The target was a DRBM domain-containing protein from the fungal family Psathyrellaceae, possibly represented here by a single domain. The site lay where two helices, adjacent strands and the C-terminal loop came together, and the binder was a 121-residue nanobody. All structures and binding outcomes were computed, and none was measured.

Target sequence: MPEIPVTALHNYMQNRGMLHLLSYADIPSGPCDQQVWTIQCKINGAVMGVGTGRDKQQARRLAAQQALQVIRSESH

Starting nanobody sequence: EVQLVESGGGLVQAGGSLRLSCAASGRTSSISSFGWFRQAPGKERTFVARIIRSSGDTYYADSVKGRFTISRDNAKNTVYLQMNSLKPEDTAIYYCAAFVERPSGALNLYWGQGTQVTVSS

Predicted structure:
Amino acid sequence: MPEIPVTALHNYMQNRGMLHLLSYADIPSGPCDQQVWTIQCKINGAVMGVGTGRDKQQARRLAAQQALQVIRSESH
Amino acid sequence: EVQLVESGGGLVQAGGSLRLSCAASGRTSSISSFGWFRQAPGKERTFVARIIRSSGDTYYADSVKGRFTISRDNAKNTVYLQMNSLKPEDTAIYYCAAFVERPSGALNLYWGQGTQVTVSS
């Protein structure tokens, strides 16, 4: 079953009573016709995942995937 | 409860190397992993590397993979960051972090005071 990173991170944080520490910052850059999104996934005020791309939702998924890898106790 | 003290920062030319150390004291038995974060002027504190205390498994931010190596000495409760091929973009205050596992499964973060790394071109 494929893991949906944004949902998985949300559930991970919720199950541990940490959801209030989770936030995302959406940072646009570049010219309007070639805009690139940088999404920062922050936990407890620190950036733990970063996703970049023209597709904002995909950038958010990448940021969440990185943050989940950083904070999860288990590698699997 | 957990105190962290970083050392080893300084000024280095681009392409050079530095080794940071972080000594943990206090209730160190509860530490599940160590990490390094960095904060450049005007930027958010951002993940660099993490090492699982028990397994030695490591995780790196994409921007430092292949150049930085995190390691630990469990007997000394010390974590290290070997920084090679340094770039001006690596200039930041580097913070040691301890991830402390609570009974609920939540991870608390403890921070050191930070050590300045400056990479000149």

Numbering ran sequentially along each chain, without an antibody scheme. At the outset, the binder's framework residues R45 and F47 formed backbone hydrogen bonds with target strand residue V47. Binder F37 and W111 rested against target A46, and binder E44 made a salt bridge with target K42. CDR2 reached target V70 to R72, while CDR3 met target R16, M18 and I71. A script chose the edits, all in the binder, and made each mutant from the current lead.

With R50->K in CDR2 and A106->I in CDR3 in place, the binder was predicted to far outperform the starting design. K50 kept arginine's hydrogen bonds to the backbone of target V70 and R72, although it no longer touched I71. I106 only grazed target R16 and M18, whereas alanine had rested on M18, and binder F99 gained contact with target V70. Lysine's compact amine may have suited the backbone carbonyls at this helix end, but neither edit was isolated. Both were carried forward.

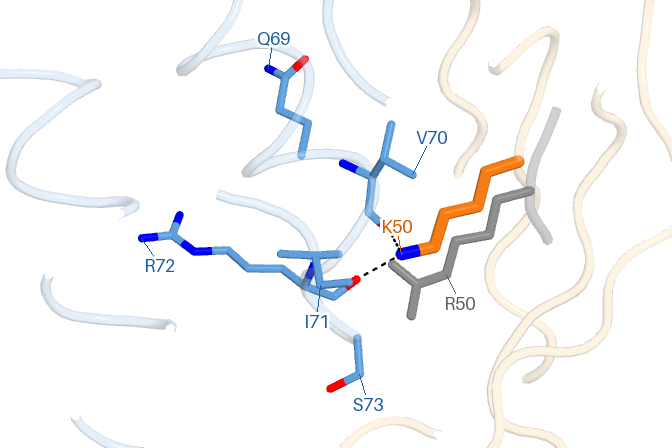
R50->K beside target Q69 to S73, with the old side chain gray, the new one orange and target residues blue. Here and below, any dashes link polar atoms that lie close in one sampled model; a bond that most other predictions lack is treated as absent in the text.

The predicted effect of Y59->H in CDR2, judged against the current lead, was a reduction in binding. Histidine kept tyrosine's contact with target Q69 and added V70, while binder F99 lost its contact with V70. This exchange offered no clear explanation, and Y59 was retained.

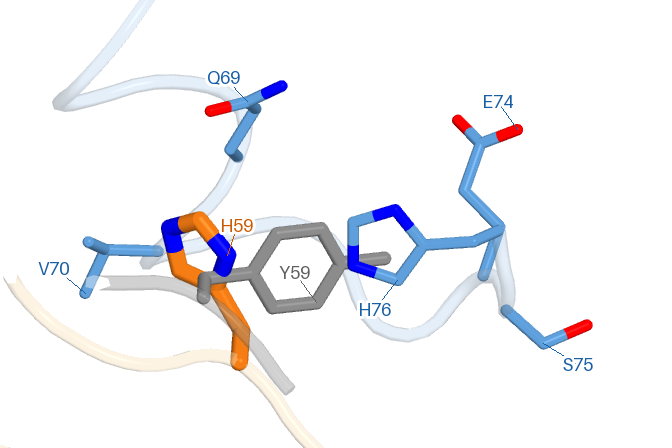
Y59->H beside target Q69, V70 and E74 to H76.

When I52->Q in CDR2 was combined with I106->E and L109->V in CDR3, predicted binding improved. I52 had lain against target S73, whereas Q52 hydrogen-bonded to the R72 backbone and touched E74. E106 settled against target M18, V109 lost leucine's faint contact with M48, and binder Y59 spread onto Q66 and V70. An amide plausibly suited the polar loop, though its share of the gain was unknown. This mutant became the current lead.

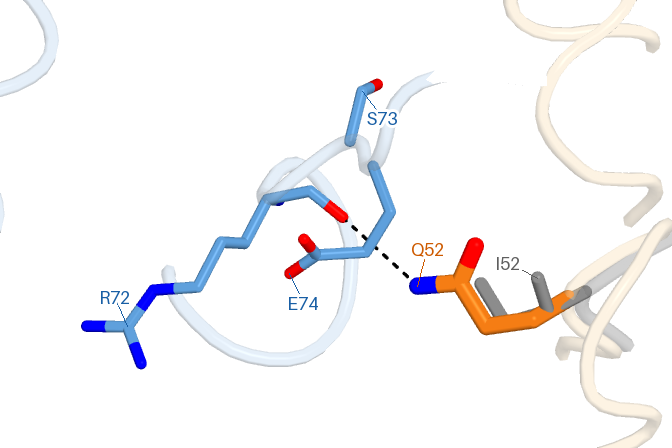
I52->Q beside target R72, S73 and E74.

Modeling suggested that, upon E101->Y in CDR3, the binder roughly retained its affinity. It gave up a salt bridge with target R16 for a hydrogen bond to the I71 backbone and contact with S73. The trade appeared even, and the edit was not kept.

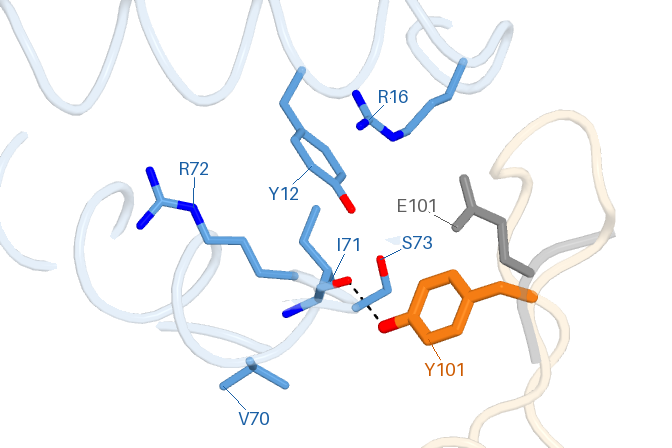
E101->Y among target Y12, R16, I71 and S73.

Once E101->H was introduced, the predicted interaction strengthened. Histidine likewise exchanged the salt bridge with target R16 for the I71 backbone bond and S73 contact. Its smaller ring may have fitted more comfortably, but the contacts alone did not distinguish it from tyrosine. H101 joined the current lead, in which K50 also bonded to the backbone of target Q69, and Q52 to that of S73.

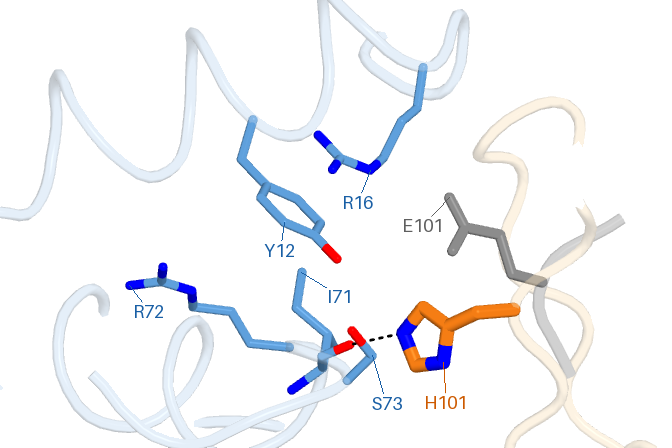
E101->H among target Y12, R16, I71 and S73.

With K50->R, Q52->S and H101->R in place, the binder fell far below the current lead in predicted binding. Of lysine's three backbone partners on the target, R50 kept only Q69. The short S52 made no lasting contact, and R101 left target I71 and S73 to brush S75 and H76. The combined loss of backbone hydrogen bonds probably accounted for the decline, and the mutant was discarded.

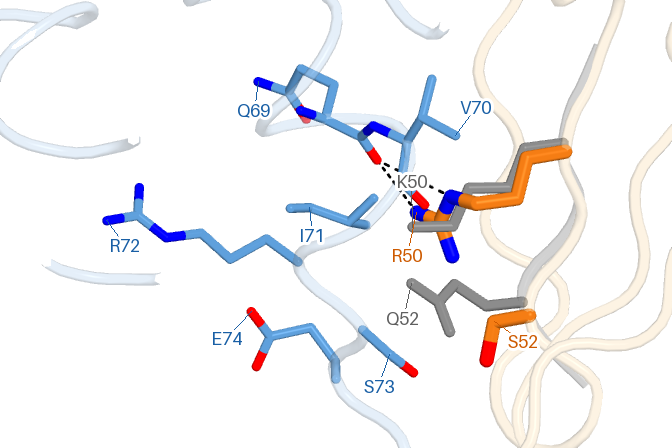
K50->R and Q52->S beside target Q69 to E74.

The computed effect of D57->Y in CDR2 was essentially neutral. Aspartate had only skimmed target S75, and tyrosine found no stable partner, although binder D62 gained a hydrogen bond to target Q66. Position 57 seemed peripheral, and D57 stayed.

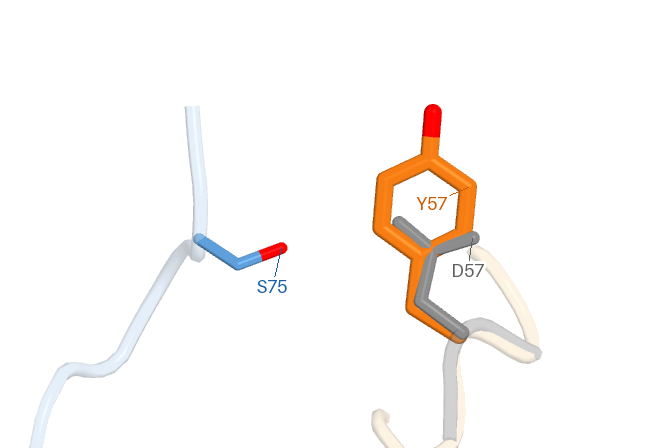
D57->Y near target S75.

When Y59->A was paired with L107->N in CDR3, predicted binding suffered severely. Y59 had covered target Q66, Q69 and V70, and L107 had lain against M18 and I71. The rejected mutant could not be placed reliably on the target, so its contacts were unknown. Removing a ring while putting a polar amide beside two hydrophobic residues may have cost too much nonpolar contact.

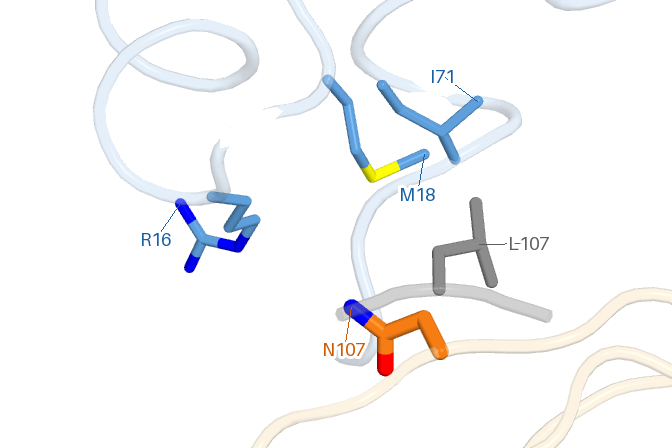
L107->N near target R16, M18 and I71, with the mutant laid onto the earlier design's pose.

Modeling suggested that, upon Y59->I, affinity stayed about level. Isoleucine touched only target Q69, which implied that tyrosine's contacts with Q66 and V70 were dispensable. The current lead was unchanged.

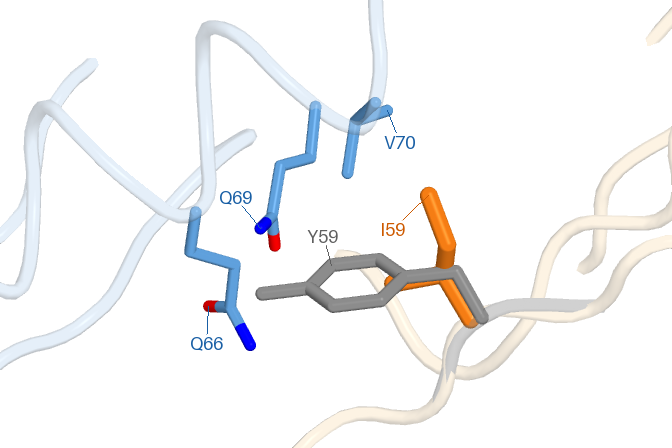
Y59->I beside target Q66, Q69 and V70.

Once Y59->N and H101->K were introduced, the predicted interaction weakened greatly. N59 kept just a glancing contact with target Q69. K101 lost histidine's hold on target I71 and S73 and brought a positive charge close to R16, while binder Q52 gained contact with S73. Charge repulsion was a plausible cause, though not isolated, and neither edit was kept.

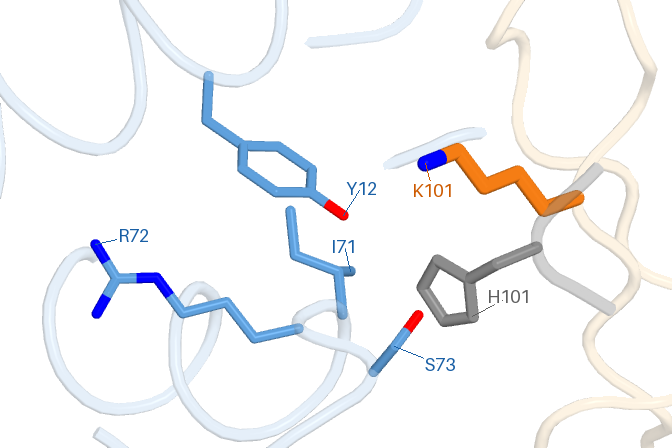
H101->K among target Y12, I71, R72 and S73.

With Y59->F and L107->I in place, the binder was expected to roughly match the current lead. F59 touched only target Q69, while I107 added Y12 and R16 to leucine's partners, M18 and I71. Binder H101 moved its hydrogen bond from target I71 to S73, E106 regained contact with M18, and F99 left V70. Gains and losses apparently balanced, and the mutant was set aside.

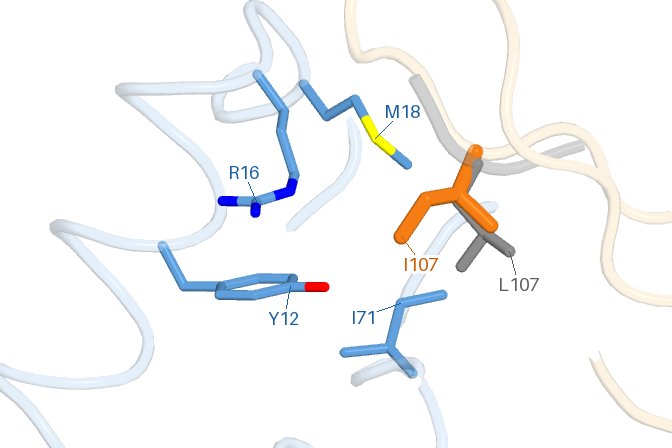
L107->I among target Y12, R16, M18 and I71.

The predicted effect of K50->R with H101->Y was a large reduction in binding. K50 and H101 had together bonded to the target backbone from Q69 to R72, and without them no dependable binding arrangement emerged. Tyrosine at 101 had been tolerated earlier, which cast suspicion on R50 or on the pairing of two bulkier residues. Both edits were dropped.

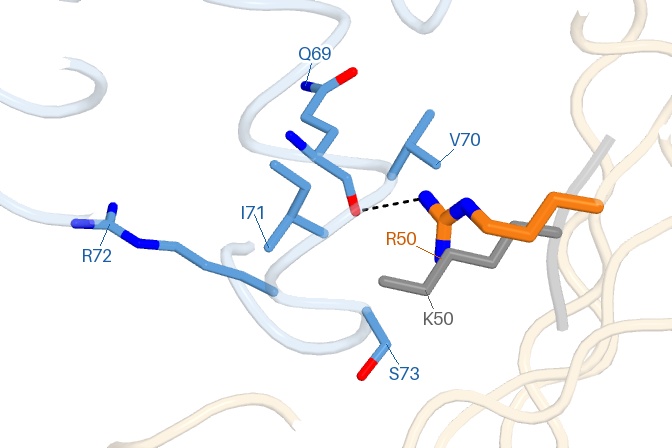
K50->R beside target Q69 to S73.

When Q52->P was combined with G105->R in CDR3, predicted binding was largely unaffected. P52 lost the hydrogen bond to the target S73 backbone and merely brushed S75, while R105 replaced glycine's backbone bond to R16 with a faint contact. Binder D62 gained a bond to target Q66, and E106 met M18. The lost bonds seemed replaceable, but the current lead stood.

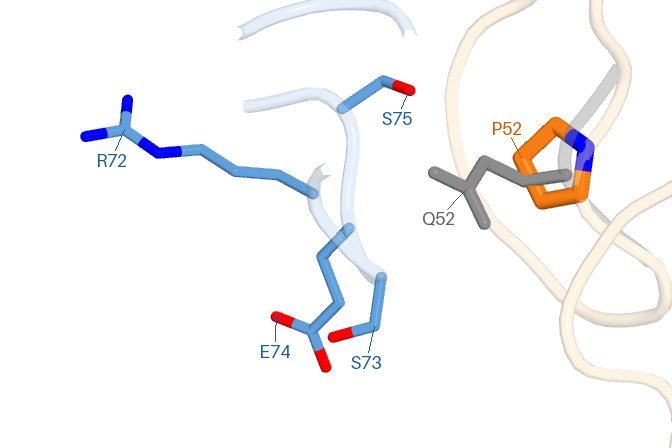
Q52->P beside target R72 to S75.

Modeling suggested that, upon F99->Y in CDR3, the binder lost much of its affinity. Phenylalanine had rested against target V70, and the mutant yielded no trustworthy placement. Since the only addition was a hydroxyl, this nonpolar spot perhaps lacked room or a hydrogen-bonding partner for it. F99 was retained.

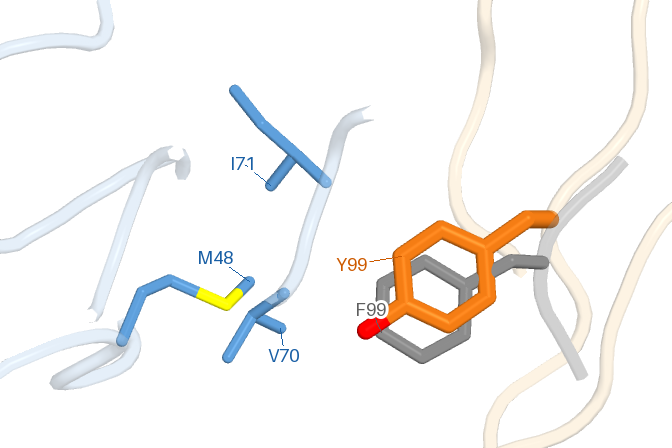
F99->Y near target M48, V70 and I71.

Once K50->I, Q52->P and F99->R were introduced, the predicted interaction weakened sharply. The binder shifted on the target. I50 touched target M48 and V70 but could not make lysine's hydrogen bonds, and P52 contacted S73 without bonding to it. R99 left V70 for M48 and a salt bridge with E74, which binder S32 and S33 also reached. Binder H101 and G105 lost their hydrogen bonds. The new contacts apparently could not replace the backbone network, and the mutant was rejected.

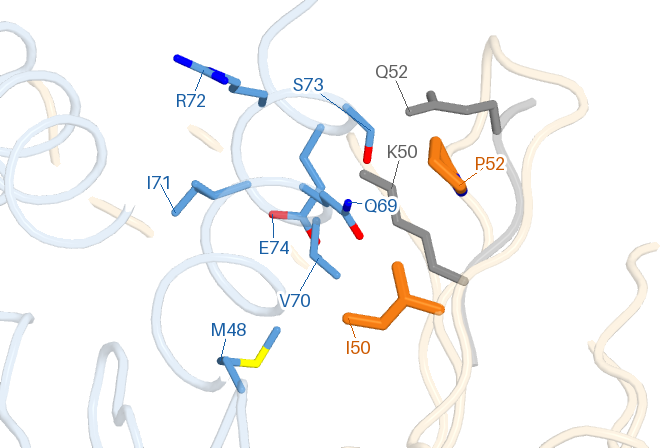
K50->I and Q52->P near target M48 and Q69 to E74.

With Q52->Y and Y59->N in place, the binder was predicted to perform about as well as the current lead. Y52 traded the bond to target S73 for backbone bonds to R72 and E74, and lay along S73 to S75. N59 again only skimmed target Q69, and binder K50 lost its Q69 bond. Either Y52 compensated for N59, or the earlier decline with N59 owed more to K101. The mutant was not adopted.

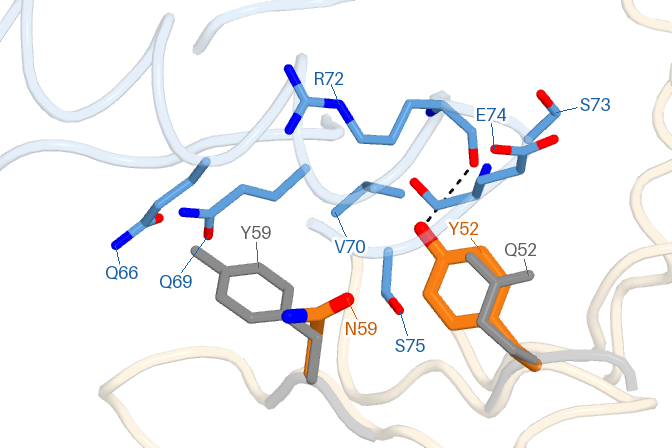
Q52->Y and Y59->N beside target Q66, Q69, V70 and R72 to S75.

The computed effect of G105->P, E106->A and L107->V was a reduction in binding. P105 lost glycine's backbone bond to target R16 and only grazed R16 and M18. Position 106 had no lasting contact before or after, and the shorter V107 no longer reached M18 or I71. Binder H101 left target I71 and S73, and Y59 left V70, although F99 gained M48. CDR3 seemed to have loosened its grip, and these edits were discarded.

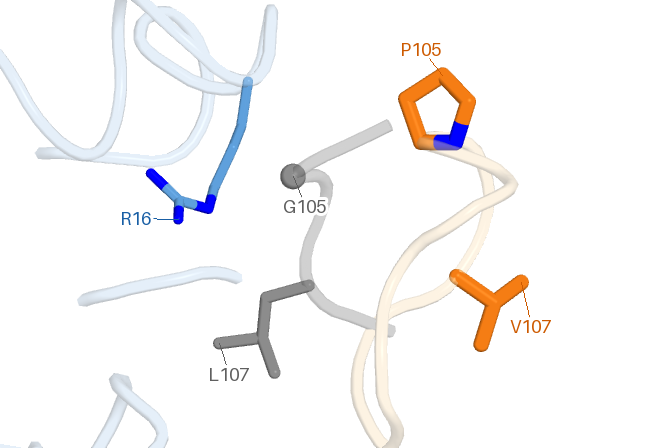
G105->P and L107->V near target R16, with the old binder laid onto the new pose.

The best design overall was therefore the lead established by E101->H, which differed from the start by R50->K, I52->Q, E101->H, A106->E and L109->V. It was predicted to bind far better than the starting nanobody, with a confidently modeled interface.

Final nanobody sequence: EVQLVESGGGLVQAGGSLRLSCAASGRTSSISSFGWFRQAPGKERTFVAKIQRSSGDTYYADSVKGRFTISRDNAKNTVYLQMNSLKPEDTAIYYCAAFVHRPSGELNVYWGQGTQVTVSS

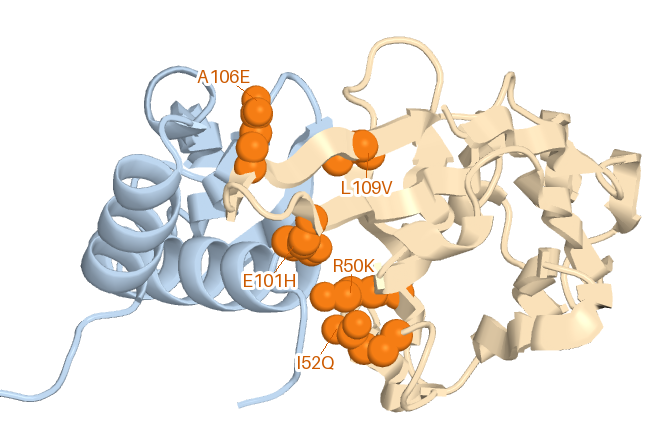
The final complex, with the target pale blue, the binder pale orange and side chains that differ from the start as orange spheres.

For this target, the predictions favored a binder that offered hydrogen bonds to the backbone from Q69 to S73 and covered the neighboring hydrophobic residues. Lysine at binder position 50 and histidine at 101 supplied most of those bonds, although only histidine's benefit was isolated. Nonpolar cover came from phenylalanine at 99, against target V70, and leucine or isoleucine at 107, against M18 and I71. The framework contacts with target K42 and A46 to M48 persisted in the final design but were never tested by an edit. Binder positions 52, 57 and 59 were more permissive, though histidine at 59 was unfavorable. The predictions argued against tyrosine at 99 and, with less certainty because these came in combinations, against arginine or isoleucine at 50, arginine at 99, a positive charge at 101, and a shorter or polar side chain at 107.